Mutating a nanobody against a DUF6950 protein

The nanobody in this exercise covers a surface made of an N-terminal helix, neighbouring strands and a glycine-rich loop on a DUF6950 domain-containing protein from Methylocella silvestris.

Target sequence: MTLEDYLRAAAARPFRWGECDCCLFVADWIKAVHGFDVANGWRGAYSDERGARRALVMSGGLVRLMSLRMQAHGLAPTDTPRPGDIGVVEATAGATAAIRGGRGWICKTPEGIGASPFRVIGAWSI

Starting nanobody: EVQLVESGGGLVQAGGSLRLSCVASGITISSYSNAWYRQPPGNERDWVATIIEDLNLYADSVKGRFTVSRDNAKNTLYLQMNSLEPEDTATYYCWDLGNKIWGQGTLVTVSS

Backbone model:
């Protein structure tokens, strides 16, 4: 599956906390590329924004959670992310999981998917 | 002041064409991502088309009939709609991810 094919499918899918949200958007991409689920145990564990925020706080924050999950699945950090790699970025509403595009970072939000030149906090090769 | 303003809507017969424009003021339309959505009467807002950087993505219902484009020099997002069907009747909204802003919408009515 190409990144373009994935993004089209993701754009058509409604945003739903715990099913298809900002973090699961990235986890589903990793699953499409590698076949393993970095979000195992998270799917369906919350059903609204408050539940998602609580789960992240209990996990030590998004950056720490992503670092642990990437390490557990053998995905190496990178300082030079390429299109299709993943990361955590500083978006308008705070730290957010994202997929690297050609020039910016692609996020899924309640209003849809899109890319922006967000500041990267951490990134991993896929 | 920051806003997106859609225009170009109207009444058109099935099979016809319209070109919608979305002009940004007070901001630069993101060179990375802009989108069109539509809200049919009495229904939820549906995704239509998105520009993500150099990629143009379309909902299955409009693929091959609609073309999204952007003119950064004019700070304008476009939606060319061809082979219009009555099911395309909706208020069309533009969306800019970078600034998290919606336009006010432009009504398209397709008669049979």
């Amino acid at each position: 599956m190409t990144l373009e094919d994935y993004l089209r499918a993701a754009a058509a899918r409604p945003f739903r906390w715990g099913e298809c949200d900002c973090c699961l958007f990235v986890a589903d991409w990793i699953k499409a590329v590698h076949g393993f689920d970095v979000a195992n145990g998270w799917r369906g564990a919350y059903s609204d924004e408050r539940g998602a925020r609580r789960a992240l706080v209990m996990s030590g924050g998004l950056v720490r959670l992503m670092s642990l999950r990437m390490q557990a699945h053998g995905l190496a950090p990178t300082d030079t992310p390429r299109p299709g790699d993943i990361g955590v970025v500083e978006a308008t509403a705070g730290a957010t999981a994202a997929i690297r595009g050609g020039r910016g970072w692609i996020c899924k939000t309640p209003e849809g998917i899109g890319a922006s030149p967000f500041r990267v906090i951490g990134a991993w090769s896929i | 002041e920051v806003q997106l303003v859609e225009s170009g809507g109207g009444l058109v017969q099935a099979g016809g064409s319209l070109r919608l424009s979305c002009v940004a003021s007070g901001i630069t339309i993101s060179s990375y991502s802009n989108a069109w959505y539509r809200q049919p009467p009495g229904n939820e807002r549906d995704w239509v088309a998105t520009i993500i950087e150099d990629l143009n993505l379309y909902a299955d219902s409009v693929k091959g009939r609609f073309t999204v484009s952007r003119d950064n020099a004019k700070n304008t997002l476009y939606l060319q709609m061809n082979s219009l069907e009555p099911e395309d009747t909706a208020t069309y909204y533009c969306w800019d991810l970078g600034n998290k802003i919606w336009g006010q919408g432009t009504l398209v009515t397709v008669s049979s």

Residues are numbered sequentially along each chain, without an antibody numbering scheme. Every structure and outcome here is computed, and none is a laboratory measurement.

At the start, the binder's CDR1 and CDR3 lie against the target strand around G114 and A115. Its CDR2 stretches from the target's G101–G104 loop to the helix bearing E4, L7 and R8. Each step mutates the best design so far and is compared with it. Mutated positions always belong to the binder, and the residues they contact belong to the target.

We begin with S33→A and E53→N, which according to the prediction make the binder much worse at holding the target. In CDR1, S33 was hydrogen-bonded to the backbone of A115, while E53 in CDR2 bonded to the backbone of G102, R103 and G104. Alanine has no hydroxyl and asparagine is shorter than glutamate, so both anchors may suffer, but the variant cannot be placed reliably.

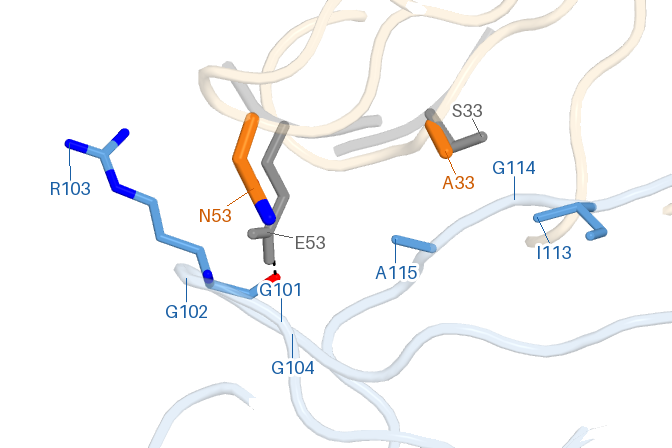
E53→N and S33→A near target G101–G104 and I113–A115, with old side chains gray, new ones orange and target residues blue. In every panel, a dashed line is a polar contact in that particular model; the text follows the consensus of the predictions, so the two can differ.

Y32→E, S33→G and L57→I likely make a looser binder. Y32 in CDR1 lay across R103, G104 and A115–P117, whereas glutamate keeps only A115 and S116, adding a backbone hydrogen bond to A115. Glycine loses the serine's hydrogen bond, and I57 in CDR2 keeps L7 but not R8. Binder S31 also loses its bond to R103. The losses appear to outweigh the gain.

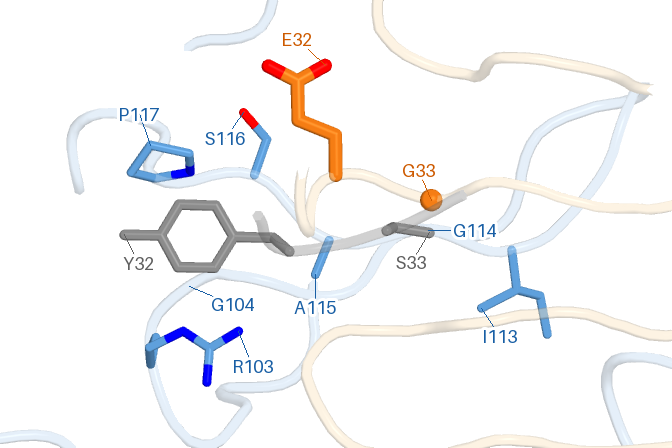
Y32→E and S33→G beside target R103, G104 and I113–P117.

Predicted binding under I52→Y and L55→Y, both in CDR2, is severely impaired. I52 sat against I106, I113 and G114, and L55 against E4. No trustworthy pose emerges, though a tyrosine at 52 may be too bulky for that nonpolar spot.

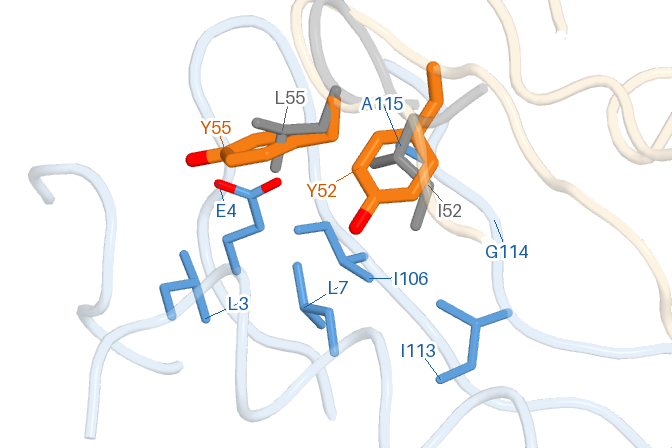
I52→Y and L55→Y with target L3, E4, L7, I106 and I113–A115.

The variant with S30→N, Y58→S and L97→F is thought to be better able to bind. In CDR3, L97 touched G114 and A115, and the larger ring extends this to T109, I113, S116 and F118. N30 only grazes A115, and position 58 grazes R8 before and after. The broader nonpolar contact is a plausible cause, though it is not tested alone. All three mutations carry forward.

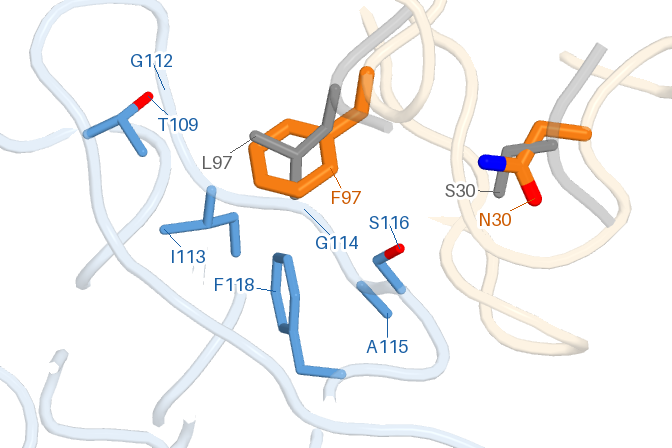
L97→F and S30→N near target T109, G112–S116 and F118.

According to the prediction, S31→V and S58→E leave the binder about as good at holding the target. Valine trades a backbone hydrogen bond to R103 for contact with P117, and E58 forms a salt bridge with R8. An attractive new charge pair need not bring a net gain, and neither mutation is kept.

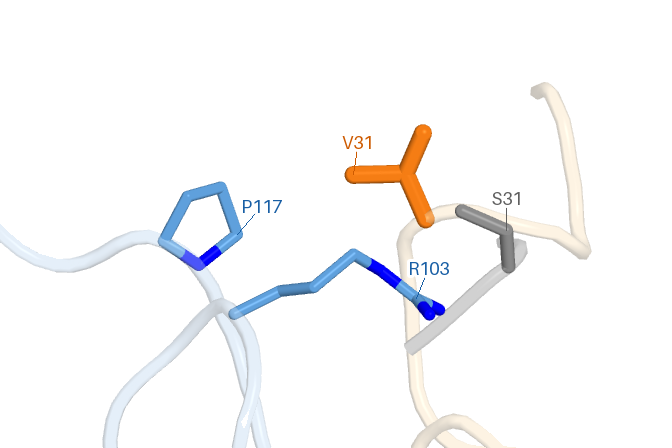
S31→V with target R103 and P117.

I52→F and W95→Y likely give a far looser binder. F52 reaches L7 and G114 but leaves I106, and the salt bridge from binder D54 to R103 disappears. Position 95 in CDR3 touches E111 either way. As with tyrosine, a ring at 52 may crowd CDR2 out of position.

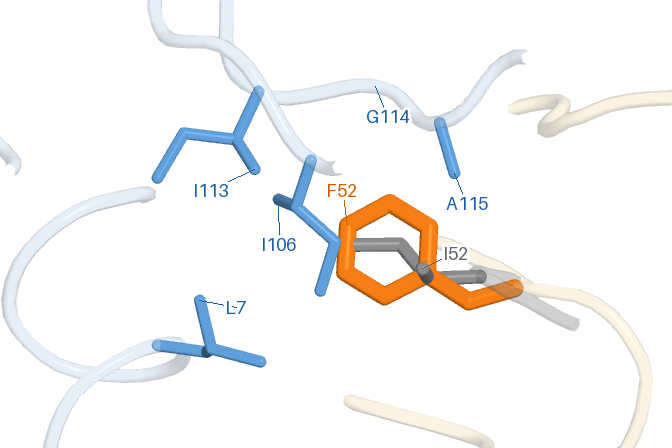
I52→F among target L7, I106 and I113–A115.

Under L57→W and S58→T, modelled binding is strongly impaired. Leucine rested on L7 and R8 of the helix, while tryptophan meets A11 instead, and T58 makes no lasting contact. Binder W47 loses A12 and F97 loses I113, suggesting that the large ring disturbs the fit beyond its own site.

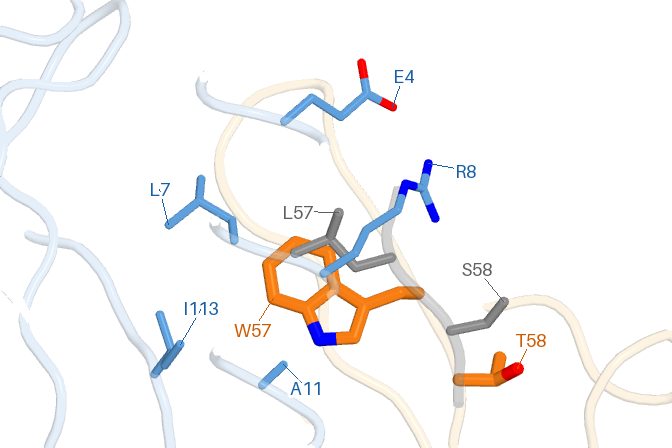
L57→W and S58→T near target E4, L7, R8, A11 and I113.

The L57→E and F97→I variant is expected to be much less able to bind. Its position on the target is uncertain, so only the old contacts can guide us. Glutamate puts a charge where leucine met nonpolar L7, and isoleucine removes the ring that spread over the strand.

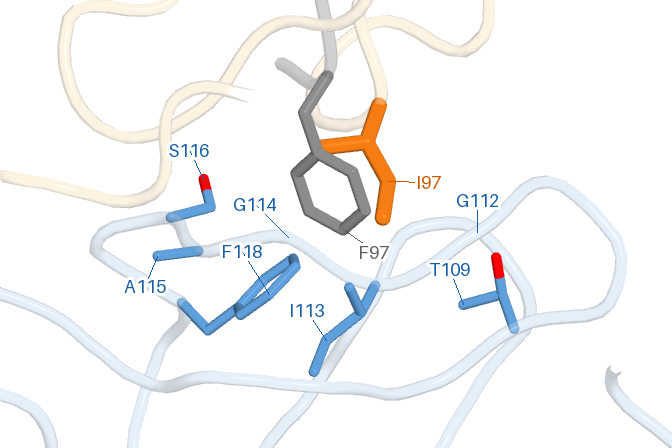
F97→I with target T109, G112–S116 and F118.

According to the prediction, S33→N, D54→A and L57→E greatly weaken the binder's hold. Again no dependable pose results. The mutations alter the serine bonded to A115, remove the charge paired with R103 and place a carboxylate by L7, and any of these could be costly.

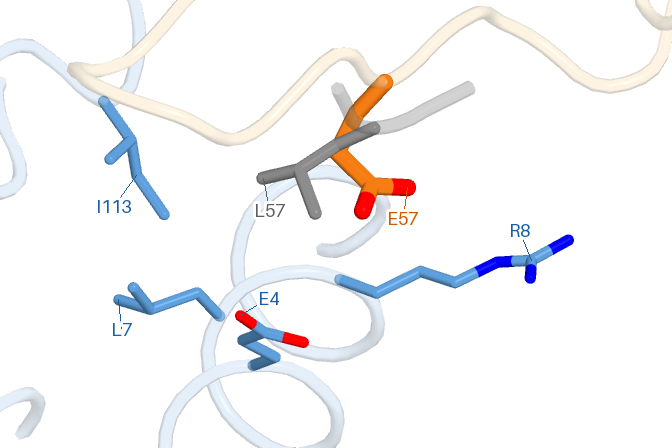
L57→E near target E4, L7, R8 and I113.

Y32→W, S33→F and I52→D likely loosen binding a great deal, and the model settles on no clear arrangement. Large rings replace both residues lying by A115, and a charge replaces the isoleucine against I106 and I113. Crowding and a buried charge are both reasonable suspects.

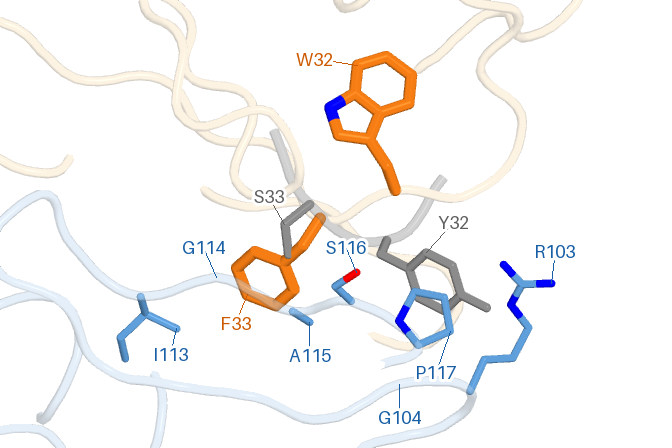
Y32→W and S33→F beside target R103, G104 and I113–P117.

Computed binding with Y32→M, S33→R and, in CDR2, T50→I is heavily impaired. M32 keeps none of the tyrosine's contacts, R33 bonds to the backbone of I113 instead of A115, and position 50 shifts from brushing I113 to brushing A11. Binder K100 gains a salt bridge with E111, but F97 loses A115 and F118. The long arginine may be displacing the binder.

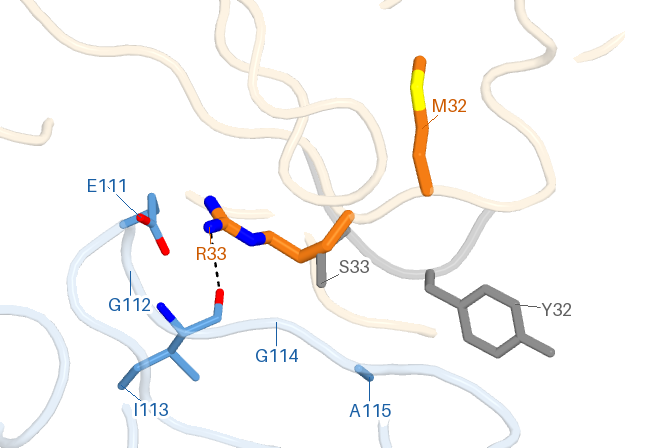
Y32→M and S33→R near target E111–A115, with the old binder laid onto the new pose.

The S33→G, I52→V and S58→G variant is thought to be less able to bind. Glycine again gives up the hydrogen bond to A115, valine touches G114 in place of I106 and I113, and G58 drops the faint contact with R8. Both variants with G33 have fared worse, which hints that the serine hydroxyl is useful.

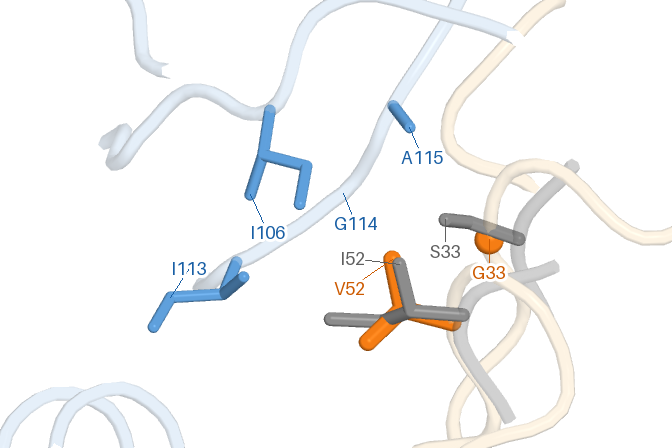
I52→V and S33→G with target I106 and I113–A115.

According to the prediction, N30→Y and L57→I leave the binder no better or worse. Position 30 loses only a marginal contact with A115, and isoleucine keeps both L7 and R8. A similarly sized nonpolar residue seems acceptable at 57 here, but the best design so far is unchanged.

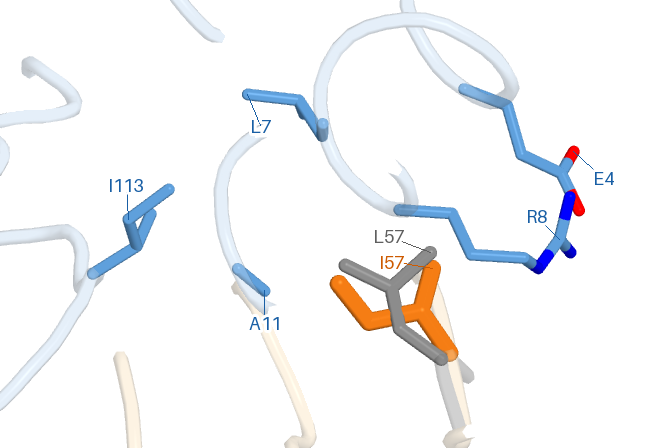
L57→I near target E4, L7, R8, A11 and I113.

L55→F and N56→H, neighbours in CDR2, likely make a tighter binder. Leucine reached only E4, whereas phenylalanine also covers L3 and L7 on the nonpolar face of the helix. H56 just skims E4, and binder I52 regains G114. The contacts point to the ring, although the pair is tested together. Both mutations carry forward.

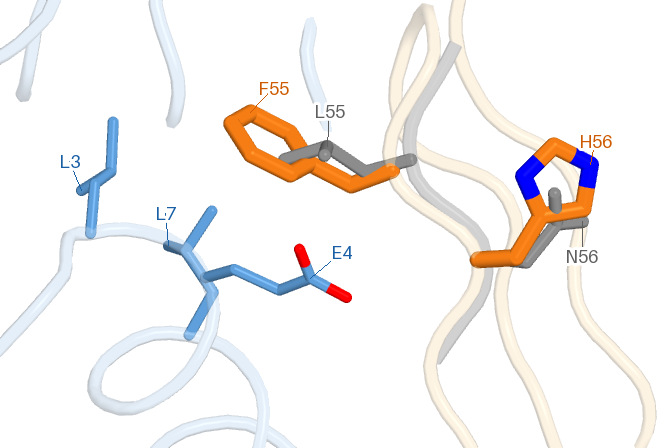
L55→F and N56→H against target L3, E4 and L7.

Predicted binding under I52→V, F55→L and K100→R is roughly preserved. V52 holds I106 and I113 but not G114, L55 retreats to E4, and R100 in CDR3 lightly touches T109 and E111. The contacts do not explain why losing the ring costs so little, so we should be wary of crediting F55 alone for the previous gain. These mutations are not adopted.

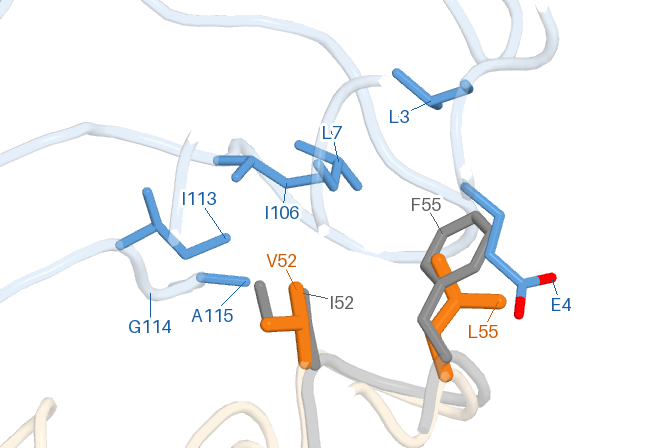
I52→V and F55→L with target L3, E4, L7, I106 and I113–A115.

The H56→D and L57→I variant is expected to be less able to bind. Both positions keep their partners, but binder I52 loses I113 and G114, and F55 loses L3. Since I57 was tolerated earlier, suspicion falls on the aspartate, which brings a negative charge close to the target's E4.

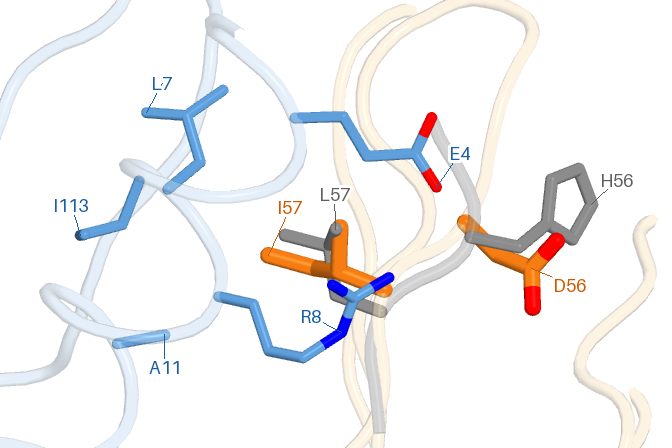
L57→I and H56→D near target E4, L7, R8, A11 and I113.

According to the prediction, E53→Q and L57→D make the binder far worse at holding the target, and no reliable complex is found. Glutamine keeps the length of E53 but lacks its charge, which suits the backbone NH groups of the G102–G104 loop. Aspartate, like glutamate before it, is probably a poor partner for L7.

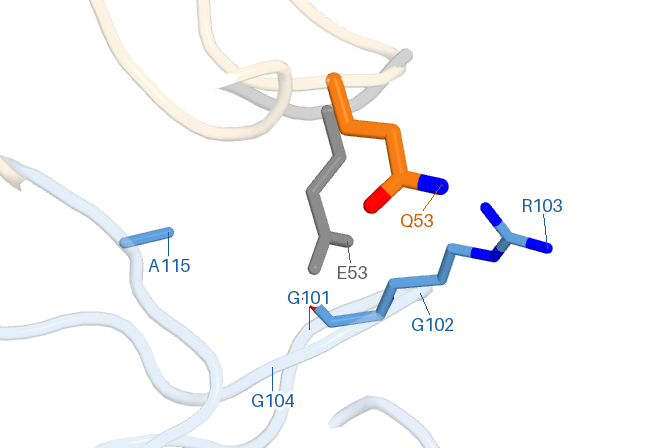
E53→Q beside target G101–G104 and A115.

Y32→S and F97→L likely yield a tighter binder. Serine gives up the tyrosine's broad contact but hydrogen-bonds to the A115 backbone through both its main chain and its side chain. L97 now lies on E111, G112 and I113. Binder S33 switches its bond from A115 to the I113 backbone, and W95 replaces Y37 in bonding to the E111 backbone. The smaller residues appear to let the binder settle differently along the strand, and both carry forward.

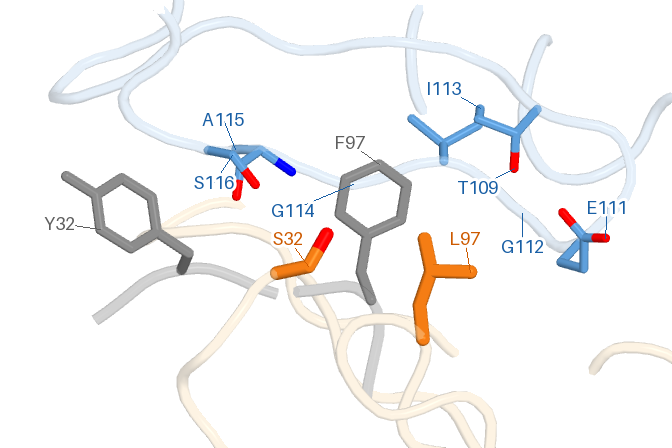
F97→L and Y32→S along target T109 and E111–S116.

With S32→Y, F55→L and, in CDR3, G98→P, modelled binding is sharply impaired. Tyrosine recovers its old contacts, and binder S33 and Y37 return to their earlier hydrogen bonds. L55 leaves L3 and I106 and only skims E4 and L7, P98 grazes A115, and binder D60 loses a salt bridge with R8. The reversal suggests that position 32 steers the strand arrangement, though the other mutations may share the cost.

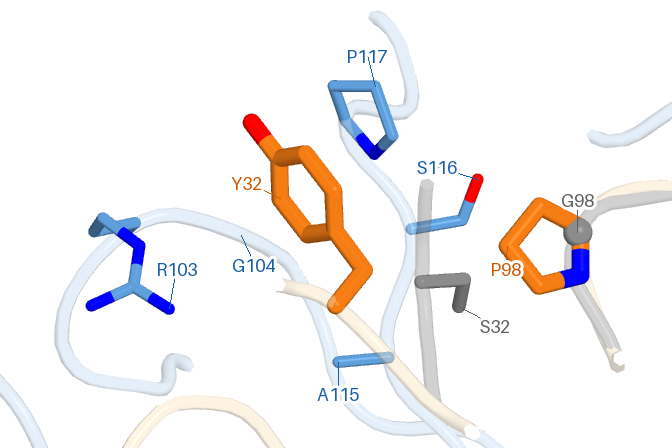
S32→Y and G98→P near target R103, G104 and A115–P117, with the old binder laid onto the new pose.

The best design overall is the one obtained with Y32→S and F97→L. It differs from the start by S30→N, Y32→S, L55→F, N56→H and Y58→S, with position 97 back at leucine. It is predicted to bind far better than the start, and its interface is modelled with confidence.

Final nanobody: EVQLVESGGGLVQAGGSLRLSCVASGITINSSSNAWYRQPPGNERDWVATIIEDFHLSADSVKGRFTVSRDNAKNTLYLQMNSLEPEDTATYYCWDLGNKIWGQGTLVTVSS

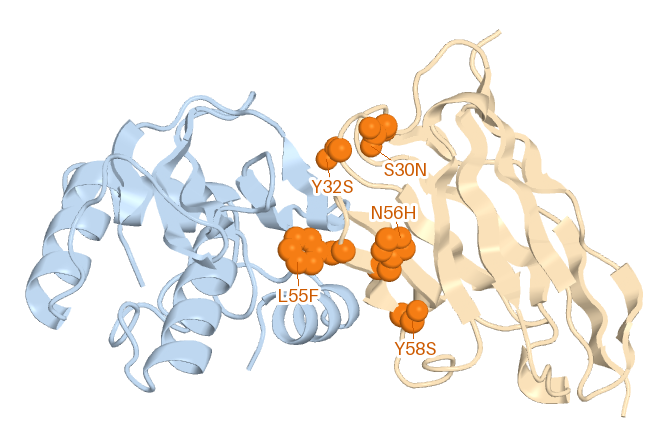
The final complex, with the target pale blue, the binder pale orange and side chains that differ from the start as orange spheres.

Along the target's strand, the predictions favor small hydrogen-bonding residues at binder positions 32 and 33, which reach the backbone of A115 and I113. Beside them, W95 bonds to the E111 backbone and a nonpolar residue at 97, leucine when paired with S32, covers the strand. At the target's loop, they favor E53 for the G102–G104 backbone and D54 for R103. Between strand and helix, position 52 suits a compact aliphatic side chain, while the helix is covered by F55, L57 and W47, with D60 pairing with R8.

Variants with rings or a charge at 52, acids or tryptophan at 57, aspartate at 56, or replacements for S33 or E53 all have weaker predicted binding. Those mutations always came with others, so they are cautions rather than proven causes. Overall, the predictions favor a binder that hydrogen-bonds to the target's exposed backbone and covers its nonpolar patches without crowding them.